# Side-chain swaps in a minibinder against a polyketide cyclase

Target, a polyketide cyclase from Acidimicrobiales (possibly one domain of the protein): MAASFHSDRSWHFDVPPDQLWERVNATSEYPSWWPWLHEFDGTGPITEGSRWSCAVSPPLPYTVRFVIEFRRVFVGRAVESEISGDIAGWARLTIDDRPDGSSARLESALHPTNLLLRGVGSLARPLIEFGHDWILDEGRRQFVTRAFHD

Starting design, a helical minibinder of 66 residues: MKYSEAYLEVAALLAGADPEAKEIFEAFLEFLENRGYDPEEIDEILEAFKELFSEYREEYKARYYQ

Predicted complex (target, then binder):
């Protein structure tokens, strides 16, 4: 019943779409890119039907734990996923070719679940929403600076 | 800024932690103001923040002080 946090963000990258896809699929490197990502059990490339467990900790006094299940994977182009746990909903990543590189579009509709709200109360919803925005913004920044350094 | 004792207490908790913690807390307050929360609503949210922080104090200190 809780209202969802919607996001629809697009970013430009100076690399071709295949290279962007390759970096997105370097899942063993995720913890080195994103210090706020914990308990991450993803391995190998993103494949249909695979599930990842993870915990994220914005620099606020909470941690959210969830599972991502990959429902559709269009290699080199798109990933569609469902999310469950302390937050729930869906997320979609689309990679498009651009004349000067590539673009990534990350769409999502997520909401805190009753389990999380029971622990922190309904007044913590804006704290959780802020943390979600921070994870998306900082996650993109860290990806740009860290994922393309070998 | 009209944020009450809750603001001062959270700011004090973060003062010795990580320089970025203060900046992030201030960004959270700006986020609330941009979403139209009034000062009384913000104070209630900060009280909830204090309760959450006290519950996870040891984990938070280990993550941001050490």
């Amino acid at each position: 019943m809780a209202a969802s946090f919607h996001s629809d963000r697009s970013w430009h990258f100076d690399v071709p779409p295949d290279q962007l896809w390759e970096r997105v699929n370097a899942t063993s490197e995720y913890p080195s890119w994103w210090p706020w990502l914990h308990e991450f059990d993803g391995t190998g490339p993103i494949t249909e039907g695979s599930r990842w467990s993870c915990a994220v900790s914005p620099p606020l006094p909470y941690t959210v734990r969830f599972v991502i299940e990959f429902r559709r994977v269009f290699v080199g182009r798109a990933v569609e996923s469902e999310i469950s746990g302390d937050i729930a909903g869906w997320a979609r990543l689309t990679i498009d070719d651009r004349p000067d590189g590539s673009s990534a579009r990350l769409e999502s509709a997520l909401h805190p679940t009753n389990l999380l709200l029971r622990g922190v109360g309904s007044l913590a919803r804006p704290l959780i929403e802020f943390g979600h925005d921070w994870i998306l913004d900082e996650g993109r920044r860290q990806f740009v600076t860290r994922a393309f350094h070998d | 800024m009209k944020y009450s004792e809750a603001y001062l207490e959270v700011a004090a908790l973060l003062a010795g932690a990580d320089p970025e913690a203060k900046e992030i807390f201030e960004a959270f307050l700006e986020f609330l103001e941009n979403r139209g929360y009034d000062p009384e609503e913000i104070d209630e949210i900060l009280e909830a923040f204090k309760e959450l922080f006290s519950e996870y104090r040891e984990e938070y200190k280990a993550r941001y002080y050490q």

## The site

The site had two adjoining parts. A helical stretch of the target offered the hydrophobic V120, L123, A124, P126, L127, F130 and W134, with the acidic E129 and D133 alongside. Next to it, a loop running from S57 to T63 presented P58, P59, L60 and P61.

In the starting design, binder helix 2 faced mainly the helical stretch through I24, A27, F28, F31, L32 and R35. Binder helix 3 spanned both parts, with I45, A48 and L52 on the helical side, F49 between, and F53, Y60 and R63 on the loop side.

All structures and rankings here came from a prediction model's picture of the interface, and none was measured at the bench. Each variant was compared with the reference, the highest-ranked design up to that point.

## Between the target helix and the proline loop

F49I, in binder helix 3, ranked higher than the starting design. The phenylalanine had bridged target L60, P61 and L127, whereas the isoleucine left the loop and settled against A124 and L127. A compact, branched side chain may have fitted this hydrophobic surface more easily than a broad ring. The variant became the reference.

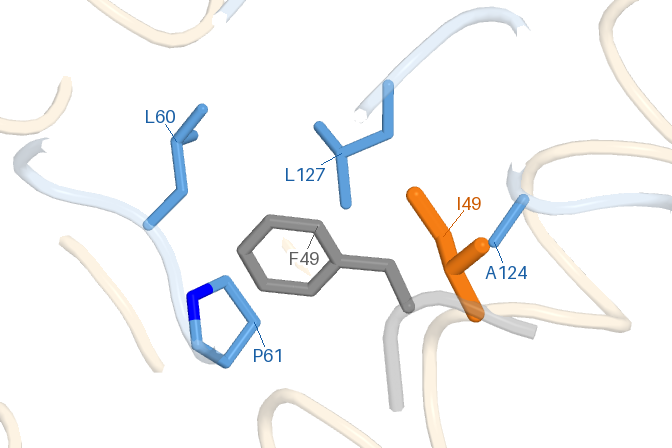
F49I beside target L60, P61, A124 and L127, with the old side chain in gray, the new one in orange and the target's residues in blue. These views use one predicted model apiece and draw its polar contacts as dashes; the discussion ignores those that don't recur across predictions.

F28S, in binder helix 2, ranked far lower. The phenylalanine had lain against target P126, L127 and F130, and with serine the model could not place the binder with any certainty. A small polar side chain would have left that hydrophobic patch largely uncovered, which probably explained the drop. F28 stayed.

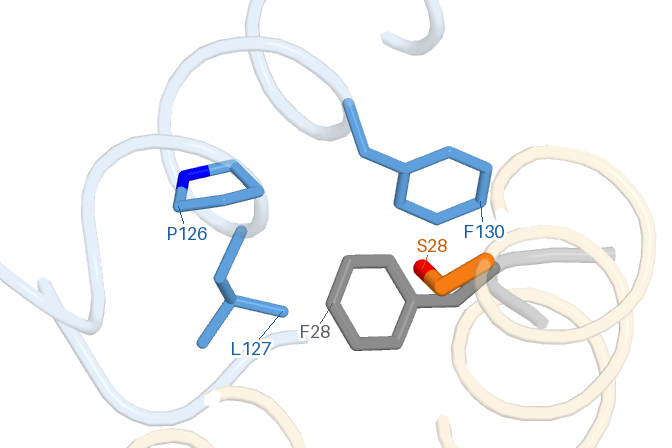
F28S, with the variant laid onto the earlier design's pose, near target P126, L127 and F130.

With A21L, also in helix 2, the design ranked higher. The alanine had made no consistent contact, and the longer leucine just grazed target P59. Elsewhere, binder F53 gained target L127 and binder Y56 gained P59. Since the leucine's own contact was so light, some of the benefit may have come from the way its neighbors settled. L21 was carried forward.

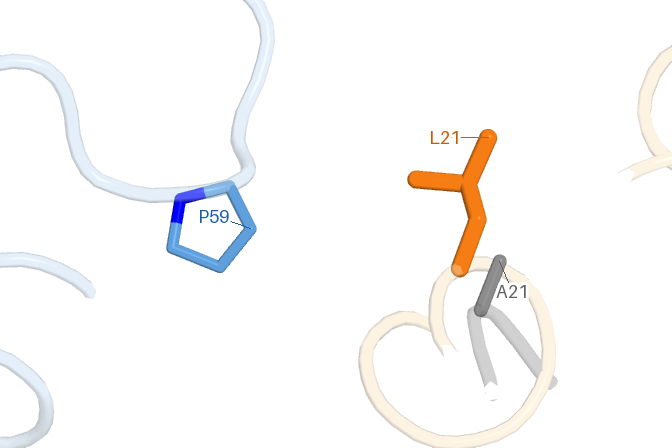
A21L next to target P59.

## The acidic edge and the F130 patch

R35N, at the end of helix 2, left the ranking about where it was. The arginine had formed salt bridges with target E129 and D133, and the shorter, neutral asparagine had no lasting contact with the target. Charge pairs at an exposed edge compete with water, which may be why these could be lost at so little cost. The reference kept R35.

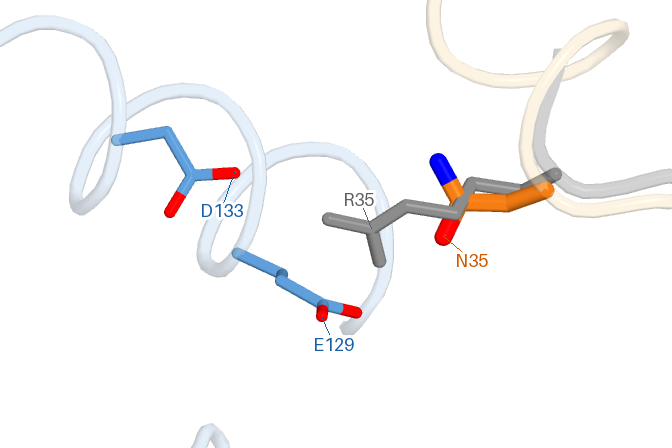
R35N near target E129 and D133.

The combination E5K/R35K/F53Y ranked lower. Binder position 5, in helix 1, was off the interface with either charge. K35 kept the salt bridge to target E129 but not to D133, and Y53, in helix 3, kept target P61 but gave up L127.

Other contacts moved as well. Binder F28 gained target L60 and binder F31 gained P126, while I49 lost A124 and Y56 traded target P59 and L60 for Y62. The drop could not be assigned to any one swap, and none of the three was kept.

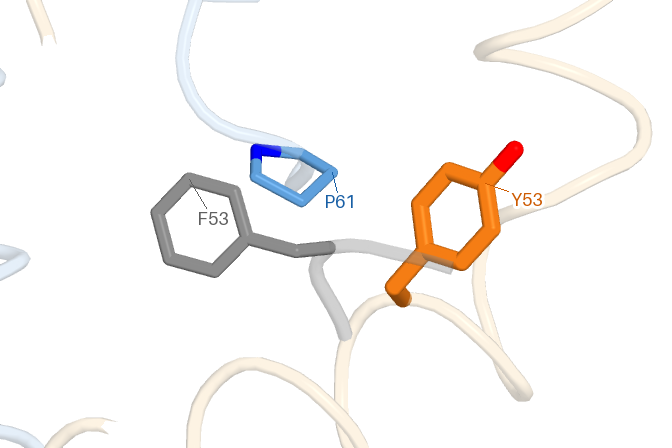
F53Y near target P61, with the old binder laid onto the new pose.

F28G ranked far below the reference. Glycine removed the whole side chain that had covered target P126, L127 and F130, and no reliable binding arrangement emerged. Glycine also tends to weaken helices, but the similar result with serine suggested that losing the ring was the shared cause. The swap was discarded.

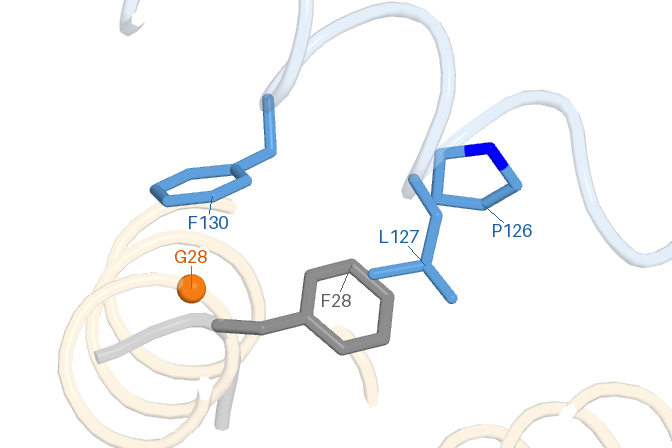
F28G at target P126, L127 and F130.

F28T likewise ranked far lower, and the binder's position again became uncertain. Threonine offered a methyl group beside its hydroxyl, but that was presumably much too little to replace a phenyl ring across target P126, L127 and F130. The phenylalanine remained.

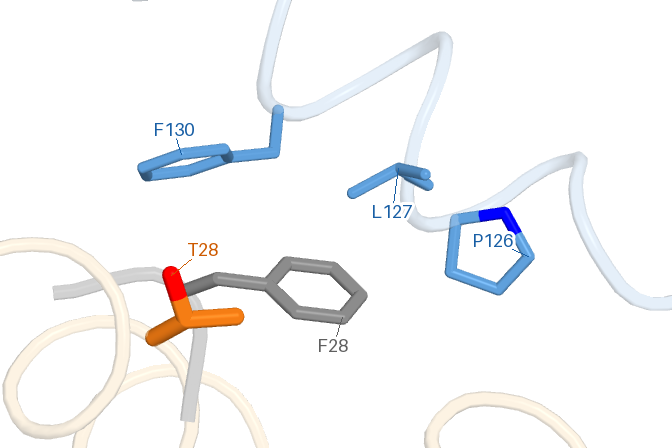
F28T, with the variant laid onto the earlier design's pose, beside target P126, L127 and F130.

## The proline loop and its hydrophobic neighbors

E20Y, near the start of helix 2, ranked higher. The glutamate had not engaged the target in any stable way. The tyrosine rested against target P59 and made a hydrogen bond to W134, and binder R63 gained a hydrogen bond to the backbone of target P58.

Aromatic rings sit well against proline, and a hydroxyl can pair with the NH of tryptophan. Tyrosine therefore seemed suited to a spot where both were within reach. This variant became the reference.

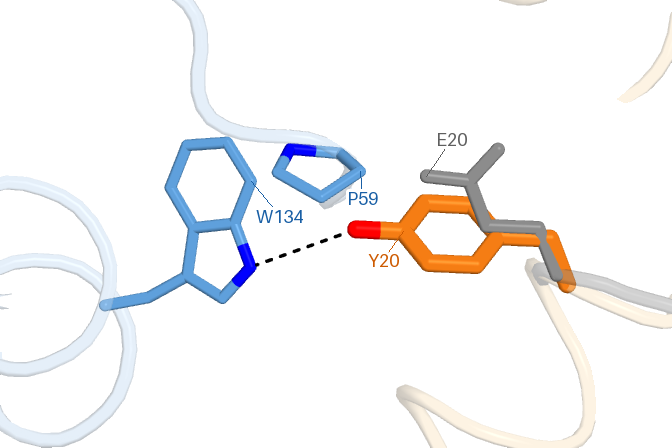
E20Y with target P59 and W134.

Restoring the original helix 3 residue with I49F gave a design that ranked lower. In this reference the isoleucine touched target A124, and the phenylalanine touched both L123 and A124. The added contact did not help, so the contacts alone did not explain the result, although it agreed with the earlier preference for the smaller side chain. I49 stayed.

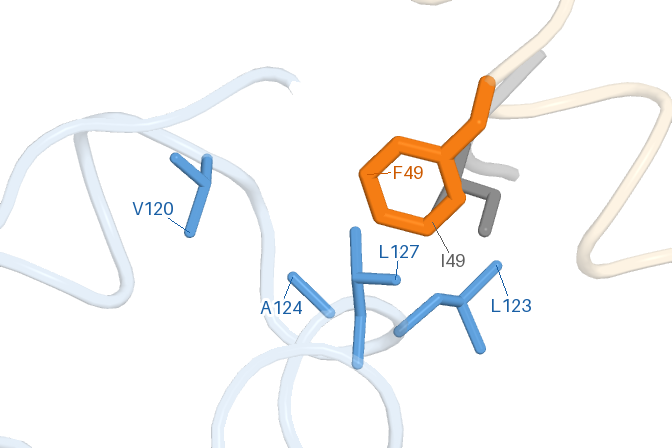
I49F among target V120, L123, A124 and L127.

R35K/F53Y/Y60L ranked above the reference. As before, K35 held the salt bridge to target E129 without D133, and Y53 held P61 without L127. Binder position 60, in helix 3, had by then lost its steady hold on the loop, and the leucine did not restore it. Binder I49 regained target L127, while binder I24 lost target L60.

Two of these swaps had appeared in the lower-ranked E5K/R35K/F53Y, but both the third swap and the background, which now included Y20, were different. This comparison could not single out a cause. All three were carried forward.

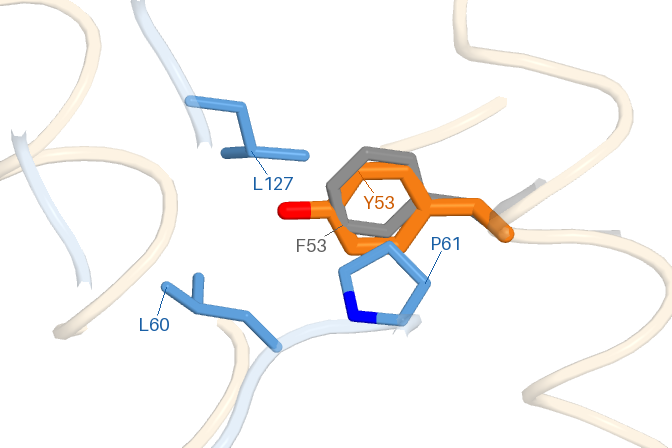
F53Y beside target L60, P61 and L127.

On this new reference, I49F again ranked lower. The isoleucine had lain against target A124 and L127, while the phenylalanine kept L127 and exchanged A124 for P61. Binder Y53 lost P61, and new contacts formed from binder I45 to target P126, binder Y56 to target Y62, and binder L60 to target L60.

The ring may have crowded Y53 away from the loop here. Because phenylalanine made different contacts in each background and always ranked below isoleucine, a poorer overall fit was a likelier explanation than any single contact. I49 was retained.

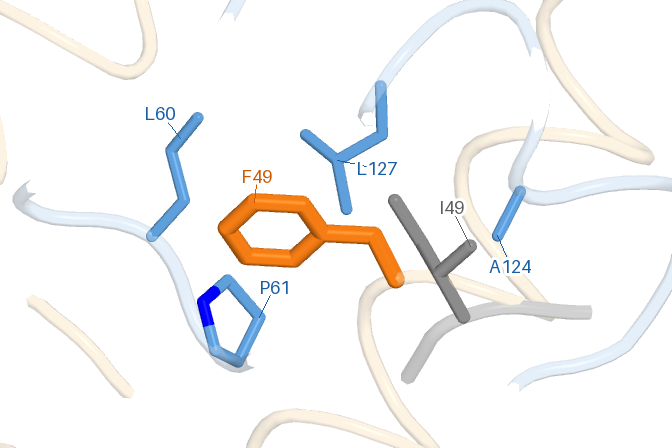
I49F with target L60, P61, A124 and L127.

F28I ranked far lower. The contacts with target P126, L127 and F130 gave way to a complex that the model could not settle on. Isoleucine is strongly hydrophobic, so this result, together with serine, glycine and threonine, suggested that the patch needed the reach and flat face of the ring. The side chain that suited binder position 49 did not suit position 28, and F28 was kept.

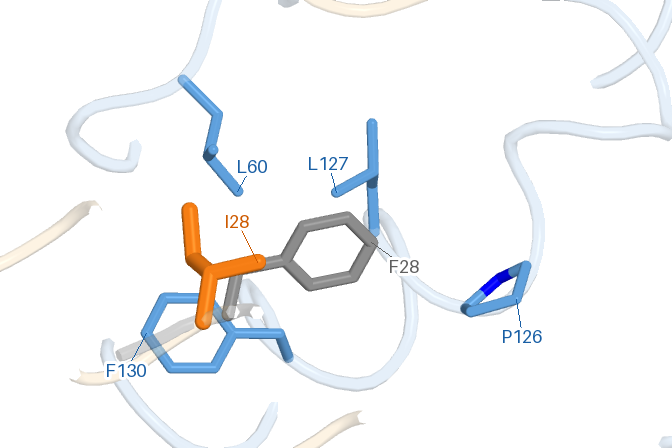
F28I near target L60, P126, L127 and F130.

## Around the margins of the interface

F31W, in helix 2, ranked about level with the reference. The phenylalanine had leaned on target E129 and F130. The tryptophan kept both, reached P126 and added a hydrogen bond to D133. Binder I24 gained target L60 and binder I45 gained P126, but binder L32 lost P126. The larger ring may partly have taken over surface that was already covered, and it was not adopted.

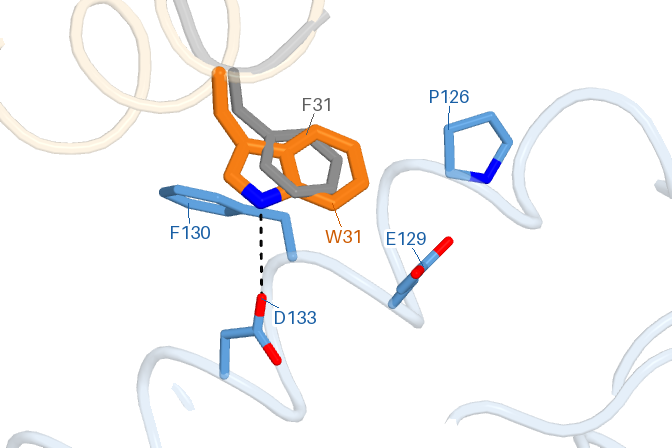
F31W against target P126, E129, F130 and D133.

E44Q made no real difference to the ranking. In helix 3, glutamate and glutamine alike only brushed target L123. Removing a charge this far toward the periphery apparently mattered little, and E44 remained.

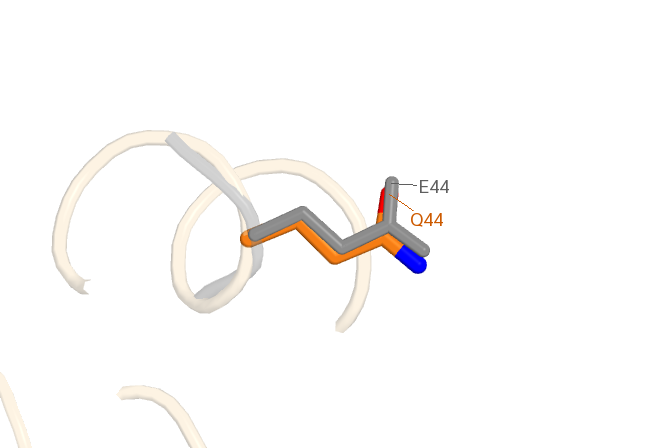
E44Q, with no target residue close enough to be drawn.

The reversal Y53F ranked lower. Both rings sat against target P61, so the contacts did not account for the difference. This swap did isolate one member of R35K/F53Y/Y60L, and it showed that the model preferred tyrosine in this background. The hydroxyl may have suited a partly exposed position, though no hydrogen bond to the target was seen. Y53 stayed.

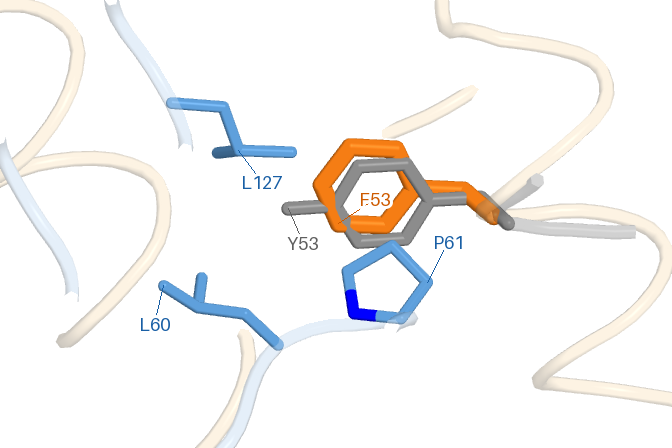
Y53F beside target L60, P61 and L127.

For A48Y, in helix 3, the ranking was essentially unchanged. The alanine had touched only target L123. The tyrosine spread over V120, G121, L123 and A124 and made hydrogen bonds to the backbone of V120 and G121, while binder I24 gained target L60. The contacts did not explain why so much new surface brought no gain. The reference kept alanine.

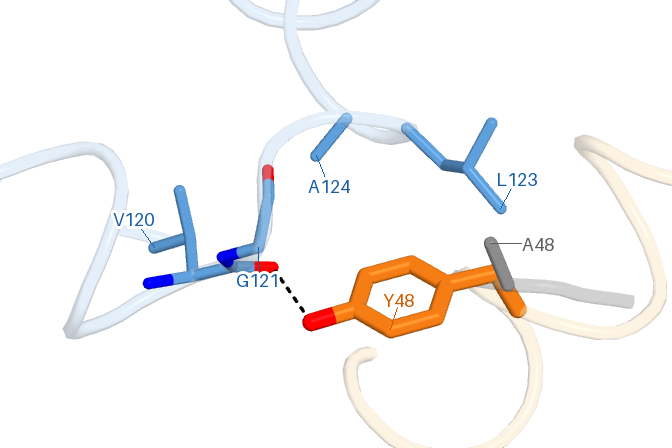
A48Y over target V120, G121, L123 and A124.

Y37K, in the loop between binder helices 2 and 3, ranked about the same as the reference. The tyrosine had rested on target P126, and the lysine found no regular partner. Binder F28 and L32 also covered that proline in the reference, which may have made the tyrosine dispensable. The swap was not taken up.

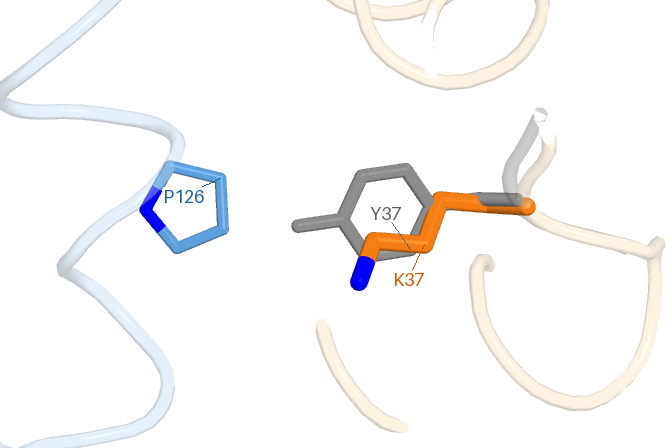
Y37K near target P126.

Y56N, in helix 3, ranked higher. The tyrosine had covered target P59, L60 and P61, with a hydrogen bond to the backbone of L60. The asparagine touched P61 and bonded to its backbone instead. Binder I24 gained target L60, and binder L60 now met target P59 and L60. The shorter side chain plausibly made room for its neighbors to close onto the loop while keeping a backbone hydrogen bond. N56 was carried forward.

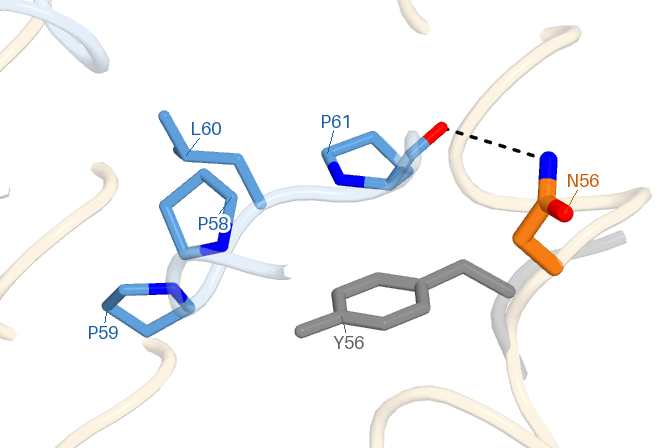
Y56N along target P58, P59, L60 and P61.

## What this target wants

The best design overall carried E20Y/A21L/R35K/F49I/F53Y/Y56N/Y60L. It ranked far higher than the starting design, and its interface was predicted with confidence.

Final design: MKYSEAYLEVAALLAGADPYLKEIFEAFLEFLENKGYDPEEIDEILEAIKELYSENREELKARYYQ

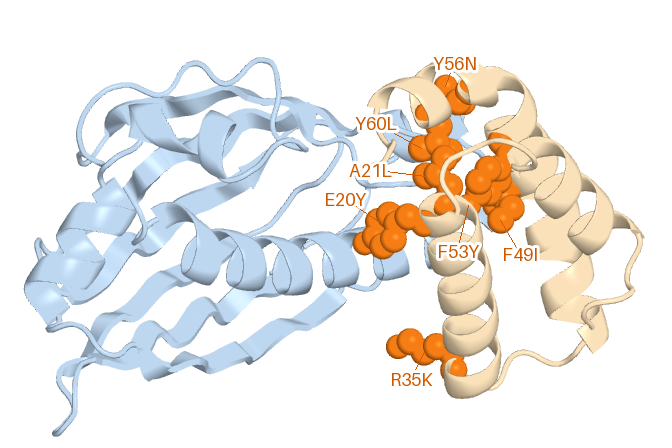
The whole final complex, with the target in pale blue, the binder in pale orange and the side chains that differ from the start as orange spheres.

On the target's helical stretch, the predictions favored phenylalanine at binder position 28, covering P126, L127 and F130, and the more compact isoleucine at position 49, against A124 and L127. Binder I24, A27, F31 and L32 surrounded that phenylalanine with further hydrophobic contacts, although of these only F31 was varied.

At the proline loop, they favored tyrosine at binder position 20 to link target P59 and W134, leucine at 21 beside P59, tyrosine at 53 against P61, and a short hydrogen-bonding asparagine at 56. Binder L60 ended up against target P59, L60 and P61, but its swap was never tested alone. Binder R63 and Y64, left unchanged throughout, added hydrogen bonds to the loop's backbone.

The margins were more tolerant. The modelled interface did about as well without the salt bridges at binder position 35, the ring at 37 or the charge at 44, and it gained nothing clear from larger aromatics at 31 or 48. The predictions argued against phenylalanine at 49, against removing the hydroxyl at 53 once the neighboring swaps were in place, and most strongly against replacing F28 with a smaller side chain, even a hydrophobic one.